Student: The target is a DUF2267 domain-containing protein from Rhodococcus: MSAMSLSARVQKLFDAANSAGRTDTAESVAAAVGAALSRTLSRADIQALLDGADTPDNEVLTAVAAHFEAPASYLTGTPEEQADYDAQLDFYFSLTTSQLSTIALRARNANMPSAAVNALTNLINETHEKYGDPNGQDS

The starting binder is a nanobody, numbered sequentially along its chain: QVQLVESGGGLVQSGDSLRLSCTASGRTIGFDLIGWYRQAPGKRRELVADIIRKDTTNYADSVKGRFTISRDNTKDTVYLQMNSLKPEDTAVYYCNAIHILRGEDYWGKGTQVTVSS

In silico complex, binder last:
């Protein structure tokens, strides 16, 4: 398994938030994280993180993760810890309005191993690929 | 900590409209699958409509075209607009939220909708 870069993981958090209807930007995240830490952060600091040009300290990374409701280990942890949260994000991105997605979400629980979460994600994606949106039979 | 509070239920006549609200407190609802369920006396609880992310929705066949689910993340609130109500829509309506990334599952206490003929 190749590791995603820190910048790619941060971008994935932005992408998840955007899909949920949030309007996070490098500027707004810098303001929120700076306020949380009582530190001065600028748009450029967050943009450099996104660009892979510079890595802030773990205090900032922890606060960035918290801003996106992600565990700090997703940005500061081991590849195994990062893969665990990536499984959750991949599941999140796979969900649609289909009845299968809803059933899969309700079958999943907080203690489900990442491999089982990945299997649910694969089932959802394979069903969408083969049949389109299975919940769309009346449209 | 986290609470879901439904409101907007009541007694109406056939053909009327109601709007139900489900407001979350204790956290934001951006990453939640939020659904409206209903249960009539002696019947199983059934999904009415749900919404995931900003714009992905699903409806029970019995309510398609009459009910609309929507969300306002600035108020941590999800709405169910119920038009052209029928007596068979009479039920207790429950809000459910599942945090997709953490798996936390919450239910409201429900709000009664009664549609007289």
């Amino acid at each position: 398994m190749s590791a995603m870069s820190l910048s790619a993981r941060v971008q994935k958090l932005f992408d998840a938030a955007n899909s949920a209807g949030r309007t996070d930007t490098a500027e707004s995240v810098a303001a929120a994280v700076g306020a949380a830490l009582s530190r001065t952060l600028s748009r450029a600091d967050i943009q450099a993180l996104l660009d892979g040009a510079d890595t802030p300290d773990n205090e900032v990374l922890t606060a960035v993760a918290a801003h996106f409701e992600a565990p700090a280990s997703y940005l500061t942890g081991t590849p195994e810890e990062q893969a665990d949260y990536d499984a959750q994000l991949d599941f999140y991105f796979s969900l649609t309005t289909s009845q299968l997605s809803t059933i899969a979400l309700r079958a999943r629980n907080a203690n489900m191993p990442s491999a089982a979460v990945n299997a649910l994600t694969n089932l959802i994606n394979e069903t969408h690929e083969k049949y389109g949106d299975p919940n769309g039979q009346d449209s | 900590q986290v609470q879901l509070v439904e409101s907007g239920g009541g007694l109406v006549q056939s053909g009327d409209s109601l709007r139900l609200s489900c407001t979350a407190s204790g956290r934001t609802i951006g990453f939640d699958l939020i659904g409206w369920y209903r249960q009539a006396p002696g019947k199983r609880r059934e999904l009415v409509a749900d919404i995931i992310r900003k714009d992905t929705t699903n409806y029970a066949d019995s309510v398609k075209g009459r009910f609309t689910i929507s969300r306002d993340n600035t108020k941590d609130t999800v709405y169910l607009q119920m038009n052209s109500l029928k007596p068979e829509d009479t039920a207790v309506y429950y809000c459910n939220a599942i945090h997709i990334l953490r798996g936390e599952d919450y239910w409201g206490k429900g709000t009664q909708v009664t549609v007289s003929s």

Where do they meet?

Tutor: The target offers helical surfaces around Ala20, Tyr92 and Arg106, and loops carrying Glu69, Leu95 to Thr97, and Arg108. The binder approaches with its CDR loops and some framework. Every structure and outcome here is a prediction, with no measured affinity behind it.

Student: With serine in place of Gly103, does the binder attach better?

Tutor: No, it is predicted to attach about as before. This CDR3 glycine only grazes target Arg108, whereas serine hydrogen-bonds to it and rests against target Ala110. The extra contacts bring no clear gain, so the starting design remains the baseline, our best so far.

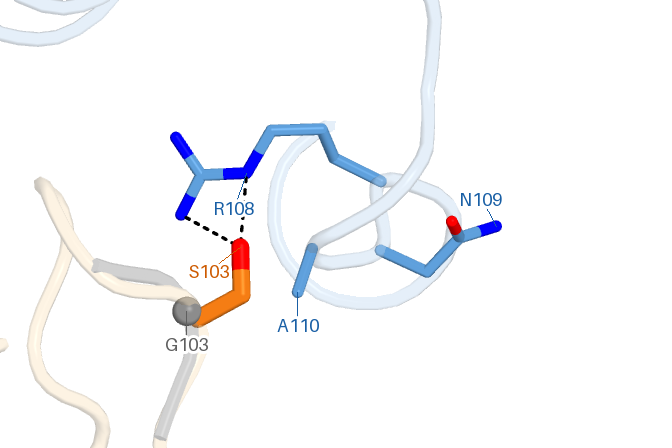
Serine in place of Gly103 near target Arg108 and Ala110, with the old residue gray, the new orange and the target blue. These views use one predicted model apiece and draw its polar contacts as dashes; the description keeps to bonds found in a majority of the models.

Student: Do leucine in place of Phe31 and tyrosine in place of Arg53 improve binding?

Tutor: No, predicted binding is worse. In CDR1, Phe31 lies against target Ala16, Ala20, Glu69 and Tyr92. In CDR2, Arg53 hydrogen-bonds to the backbone of target Tyr92 and Leu95. The mutant has no reliable pose, and either replacement could be responsible.

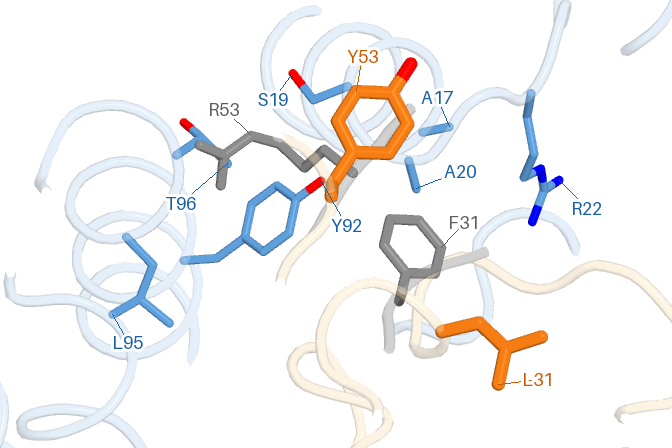
Leucine in place of Phe31 and tyrosine in place of Arg53, near target Ala20, Tyr92 and Leu95.

Student: Would tyrosine in place of Phe31, with phenylalanine in place of Ile100, make binding worse or better?

Tutor: Better, by prediction, and this becomes the baseline. Tyr31 keeps the old ring's contacts and adds target Ala17. In CDR3, Phe100 gives up isoleucine's contacts with target Leu95 and Leu105 but retains Tyr92 and a backbone hydrogen bond to Arg108. Aromatic rings may suit the surface around Tyr92, though the replacements cannot be credited separately.

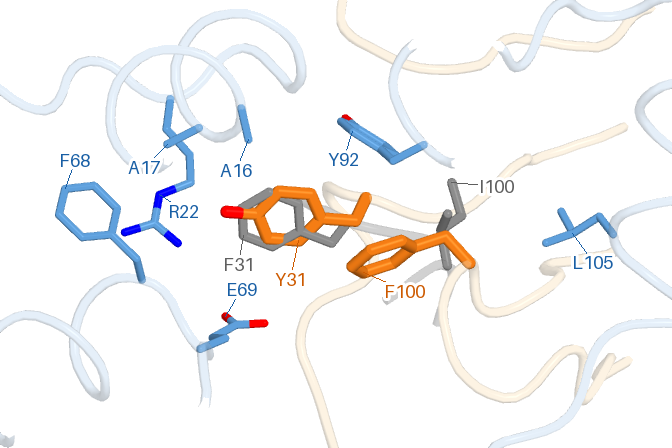
Tyrosine in place of Phe31 and phenylalanine in place of Ile100, near target Ala17, Glu69 and Tyr92.

Student: Does glutamine in place of Ile52 give the target a stronger partner?

Tutor: No, a far weaker one in the prediction. Ile52 in CDR2 nestles against target Leu95 and Thr96, and with glutamine no dependable pose emerges. A polar amide is probably a poor substitute at this hydrophobic contact. Isoleucine stays.

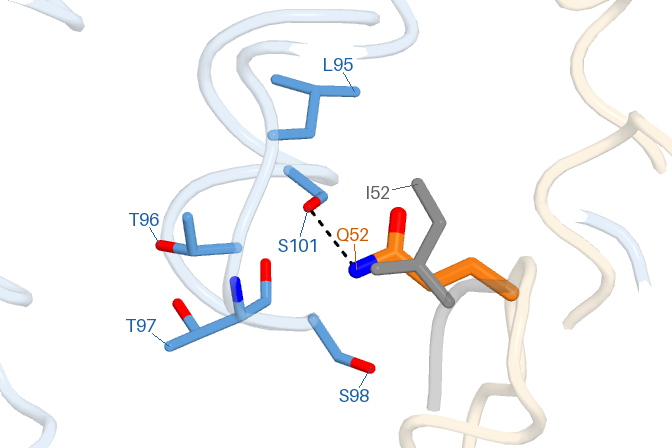
Glutamine in place of Ile52, near target Leu95 and Thr96.

Student: Does the binder attach better with serine in place of Arg53?

Tutor: No, it is expected to attach far less well. Arginine lies along target Ser19, Ala20 and Tyr92 while bonding to the target backbone. The mutant's placement is uncertain, plausibly because serine cannot reproduce that reach and hydrogen bonding.

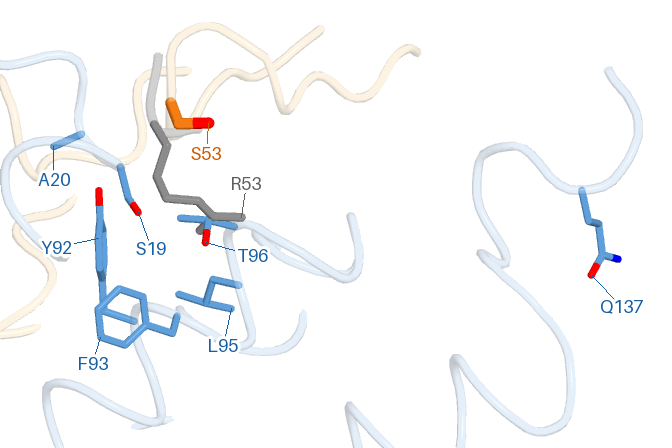
Serine in place of Arg53, near target Ser19, Tyr92 and Leu95.

Student: Do isoleucine in place of Phe100 and asparagine in place of Asp105 improve binding?

Tutor: No, they worsen modelled binding. The binder shifts, and Ile100 touches target Tyr92, Leu95 and Leu120 without the Arg108 bond. In CDR3, neutral Asn105 loses aspartate's salt bridge to target Arg106 and meets Leu123 and Thr127 instead. The lost charge may matter, but its effect is not isolated.

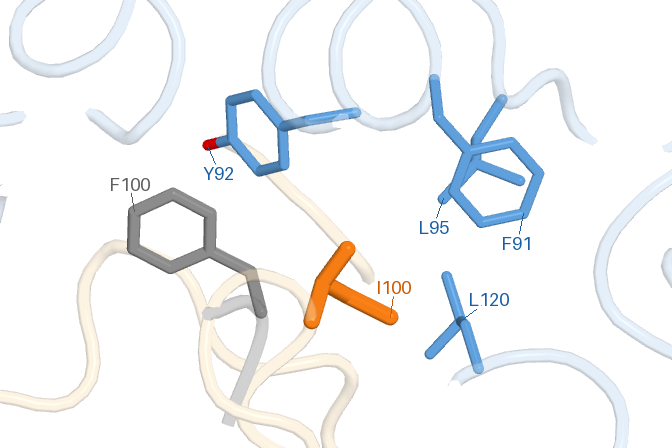
Isoleucine in place of Phe100 near target Tyr92, Leu95 and Leu120, with the old binder laid onto the new pose.

Student: Would phenylalanine in place of Tyr31, with threonine in place of Arg53, be worse or better?

Tutor: Far worse, computationally, with no trustworthy pose. Position 31 loses its hydroxyl, and position 53 the long side chain that reaches the target backbone. Phe31 is compatible with the starting pose, so I suspect the threonine more, although the pair leaves that open.

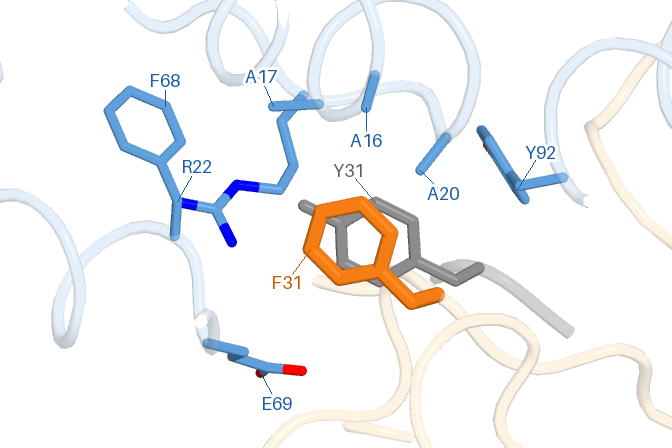
Phenylalanine in place of Tyr31, near target Ala16, Ala17, Glu69 and Tyr92.

Student: Does histidine in place of Thr56 make a stronger partner?

Tutor: Yes, a stronger one is predicted, and it becomes the baseline. This CDR2 threonine only brushes target Thr96 and Thr97, whereas the larger ring settles against Thr96, perhaps filling spare room. Binder Arg53 also trades its backbone partner Tyr92 for Phe93, and binder Phe100 gains target Gln88.

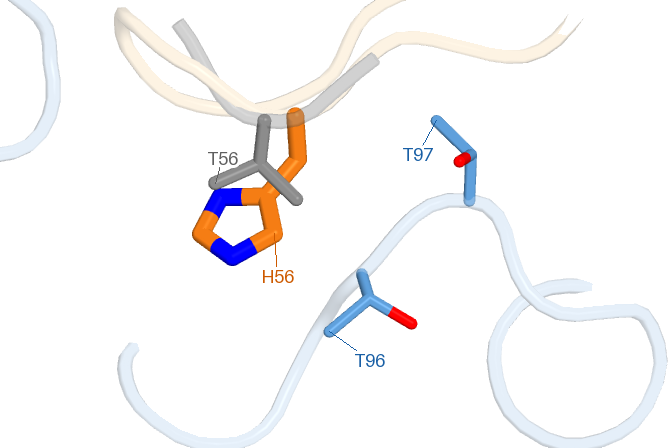
Histidine in place of Thr56, near target Thr96 and Thr97.

Student: With lysine in place of Arg53, does the binder attach better?

Tutor: No, predicted attachment is far poorer, and no convincing pose appears. Lysine keeps the positive charge, so charge alone seems insufficient. Arginine's flat guanidinium group can donate hydrogen bonds in several directions, which probably helps it link target Ser19 with the backbone of Phe93 and Leu95.

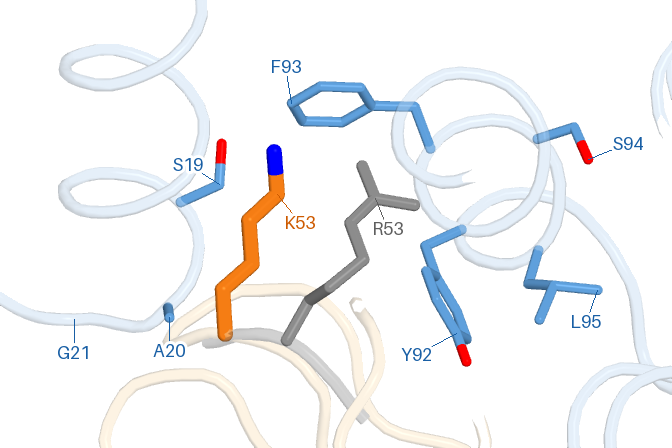
Lysine in place of Arg53, near target Ser19, Phe93 and Leu95.

Student: Does glutamine in place of Asp50 improve binding?

Tutor: No, it is roughly neutral in the model. Both side chains touch target Thr97 from CDR2, and binder Asn58 picks up target Asn135. The negative charge appears dispensable here, but the baseline keeps aspartate.

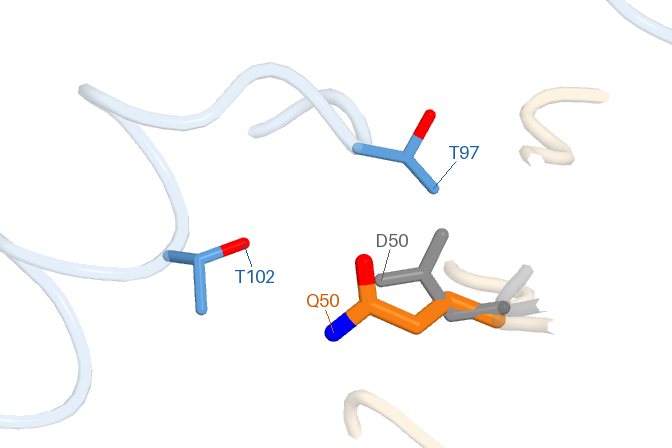
Glutamine in place of Asp50, near target Thr97 and Thr102.

Student: Would threonine in place of Asn96, with proline in place of Phe100, be worse or better?

Tutor: Far worse, the prediction says. In CDR3, asparagine hydrogen-bonds to target Arg106, while threonine finds no lasting contact. Proline still touches target Tyr92 but loses Gln88 and the backbone bond to Arg108, perhaps because it constrains the loop. Either loss could contribute.

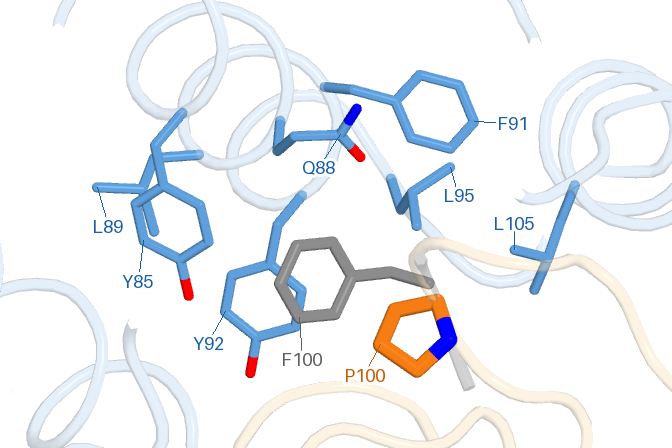
Proline in place of Phe100, near target Gln88 and Tyr92.

Student: Do histidine in place of Thr28 and threonine in place of Leu33 make a stronger partner?

Tutor: No, a weaker one is expected. Both sit in CDR1. Histidine loses the hydrogen bond to target Glu69, and the smaller Thr33 keeps target Leu105 but not Thr102. CDR2 also loses contacts with target Thr96 and Thr97, and gains by binder Tyr31 and Arg53 apparently fail to compensate.

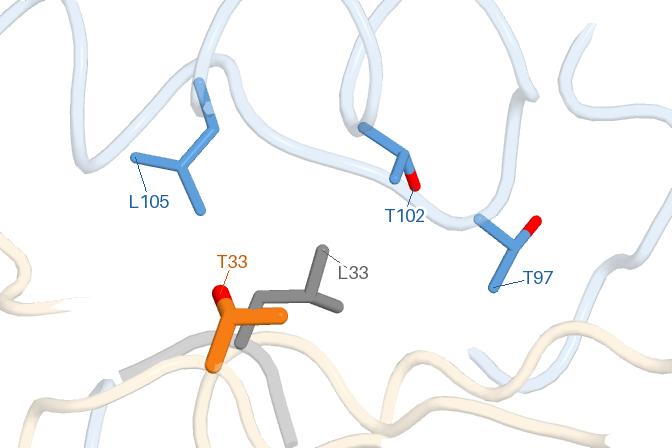
Threonine in place of Leu33, near target Thr102 and Leu105.

Student: With glutamate in place of Asn96 and arginine in place of Leu101, does the binder attach better?

Tutor: Yes, it is predicted to attach better, and this becomes the baseline. Glutamate turns the hydrogen bond with target Arg106 into a salt bridge. Further along CDR3, Arg101 preserves leucine's contacts with target Tyr85 and Gln88 and its backbone bond to Arg108. Binder Asn73 and Arg102 gain target Arg22 and Ala110, respectively. The charge pairing is an appealing explanation, but neither replacement appears alone.

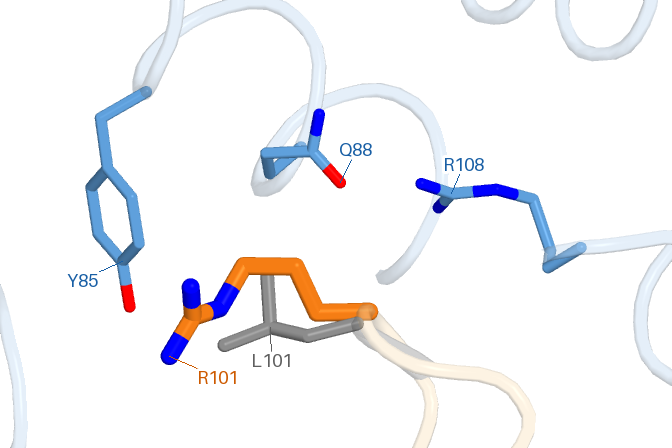
Arginine in place of Leu101, near target Tyr85, Gln88 and Arg108.

Student: Do phenylalanine in place of Tyr31 and threonine in place of His56 improve binding?

Tutor: No, computed binding is far worse. The binder shifts, Phe31 holds none of tyrosine's contacts steadily, and Thr56 touches target Thr97 instead of Thr96. Binder Thr28 also lets go of target Glu69. This supports keeping Tyr31 and His56, without showing which matters more.

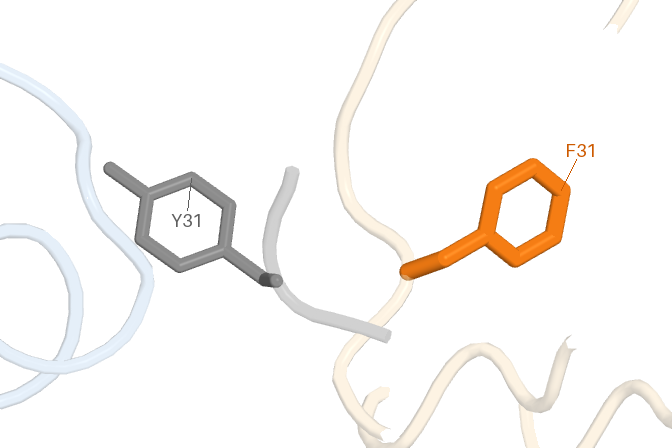
Phenylalanine in place of Tyr31, with the old binder laid onto the new pose and no target residue close enough to draw.

Student: Would phenylalanine in place of Leu33, with leucine in place of Ile51, be worse or better?

Tutor: Far worse, as modelled. Phe33 still meets target Leu105, while position 51 in CDR2 goes from grazing target Thr97 to no steady contact. The pose moves, breaking CDR1 contacts with target Glu69 and Ala16. Extra bulk or altered loop packing might be the cause; the local contacts explain little.

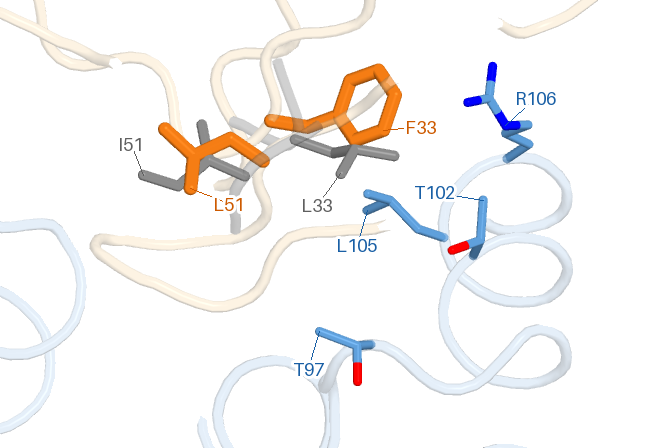
Phenylalanine in place of Leu33 and leucine in place of Ile51, near target Thr97 and Leu105.

Student: Do tyrosine in place of Arg53 and glutamine in place of Glu96 make a stronger partner?

Tutor: No, a far weaker one by prediction, with no settled pose. Tyrosine lacks the guanidinium that bonds to the target backbone, and neutral glutamine cannot form a salt bridge with target Arg106. The result fits the other Arg53 mutants, so it says little about glutamine itself.

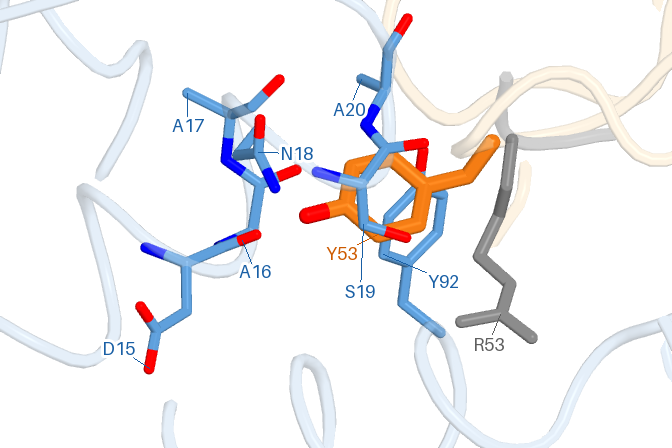
Tyrosine in place of Arg53 near target Ser19, Ala20 and Tyr92, with the mutant laid onto the earlier design's pose.

Student: Does the binder attach better with serine in place of Thr28?

Tutor: No, about as before in the model. Serine retains the hydrogen bond to target Glu69 but loses the packing there, and binder Lys54 loses its bond to target Asn18. A small hydroxyl side chain seems sufficient. The baseline keeps threonine.

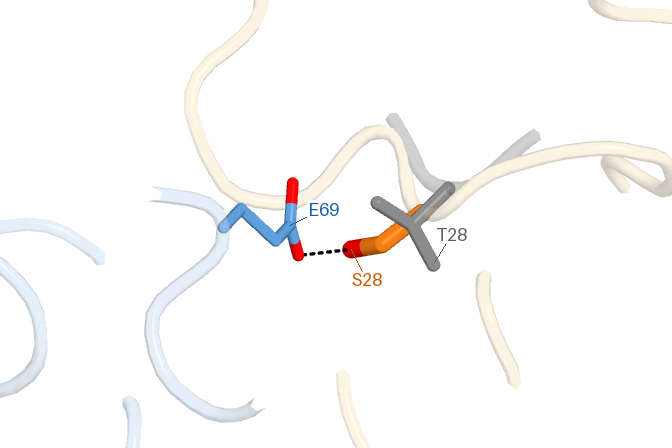
Serine in place of Thr28, beside target Glu69.

Student: Does glutamate in place of Asp55 improve binding?

Tutor: No, the predicted effect is roughly neutral. From CDR2, aspartate skims target Ser139 and glutamate skims Gln137. Neither engages firmly, which may explain the tolerance. The baseline is unchanged.

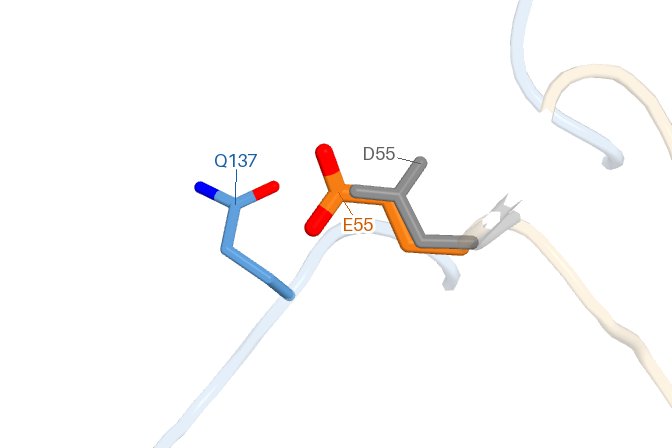
Glutamate in place of Asp55, near target Gln137.

Student: Which design comes out best overall?

Tutor: The one carrying Tyr31, His56, Glu96, Phe100 and Arg101. It has a confidently modelled interface and is predicted to bind far better than the start.

Its sequence is: QVQLVESGGGLVQSGDSLRLSCTASGRTIGYDLIGWYRQAPGKRRELVADIIRKDHTNYADSVKGRFTISRDNTKDTVYLQMNSLKPEDTAVYYCEAIHFRRGEDYWGKGTQVTVSS

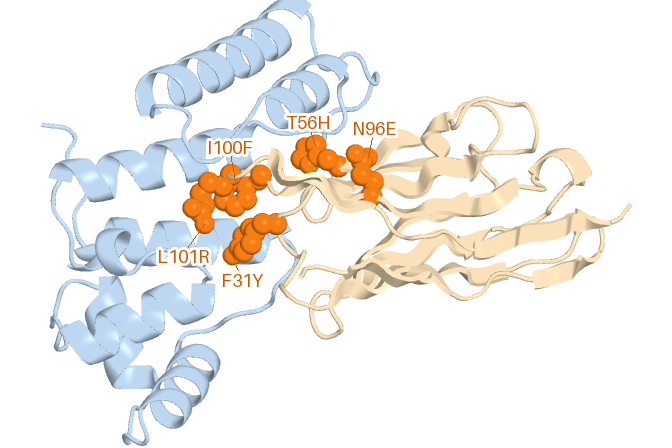
The whole final complex, with the target pale blue, the binder pale orange and side chains that differ from the start as orange spheres.

Student: What does this target want from a binder?

Tutor: Most clearly, the predictions favor CDR2 with Arg53 bonding to the target backbone, hydrophobic Ile52 against target Leu95 and Thr96, and His56 against Thr96. With less certainty, since these come from paired replacements, they favor aromatic Tyr31 and Phe100 around target Tyr92, Leu33 against target Leu105, and acidic Glu96 and Asp105 facing target Arg106. Binder Arg101 fits beside target Tyr85 and Gln88, and either threonine or serine at binder position 28 serves target Glu69.

Binder positions 50, 55 and 103 tolerate the replacements tried, without predicted gain. The predictions argue against replacing Arg53, even with lysine, and against polar glutamine at 52. They also suggest caution with proline at 100, resizing Leu33, or weakening the pairing with target Arg106.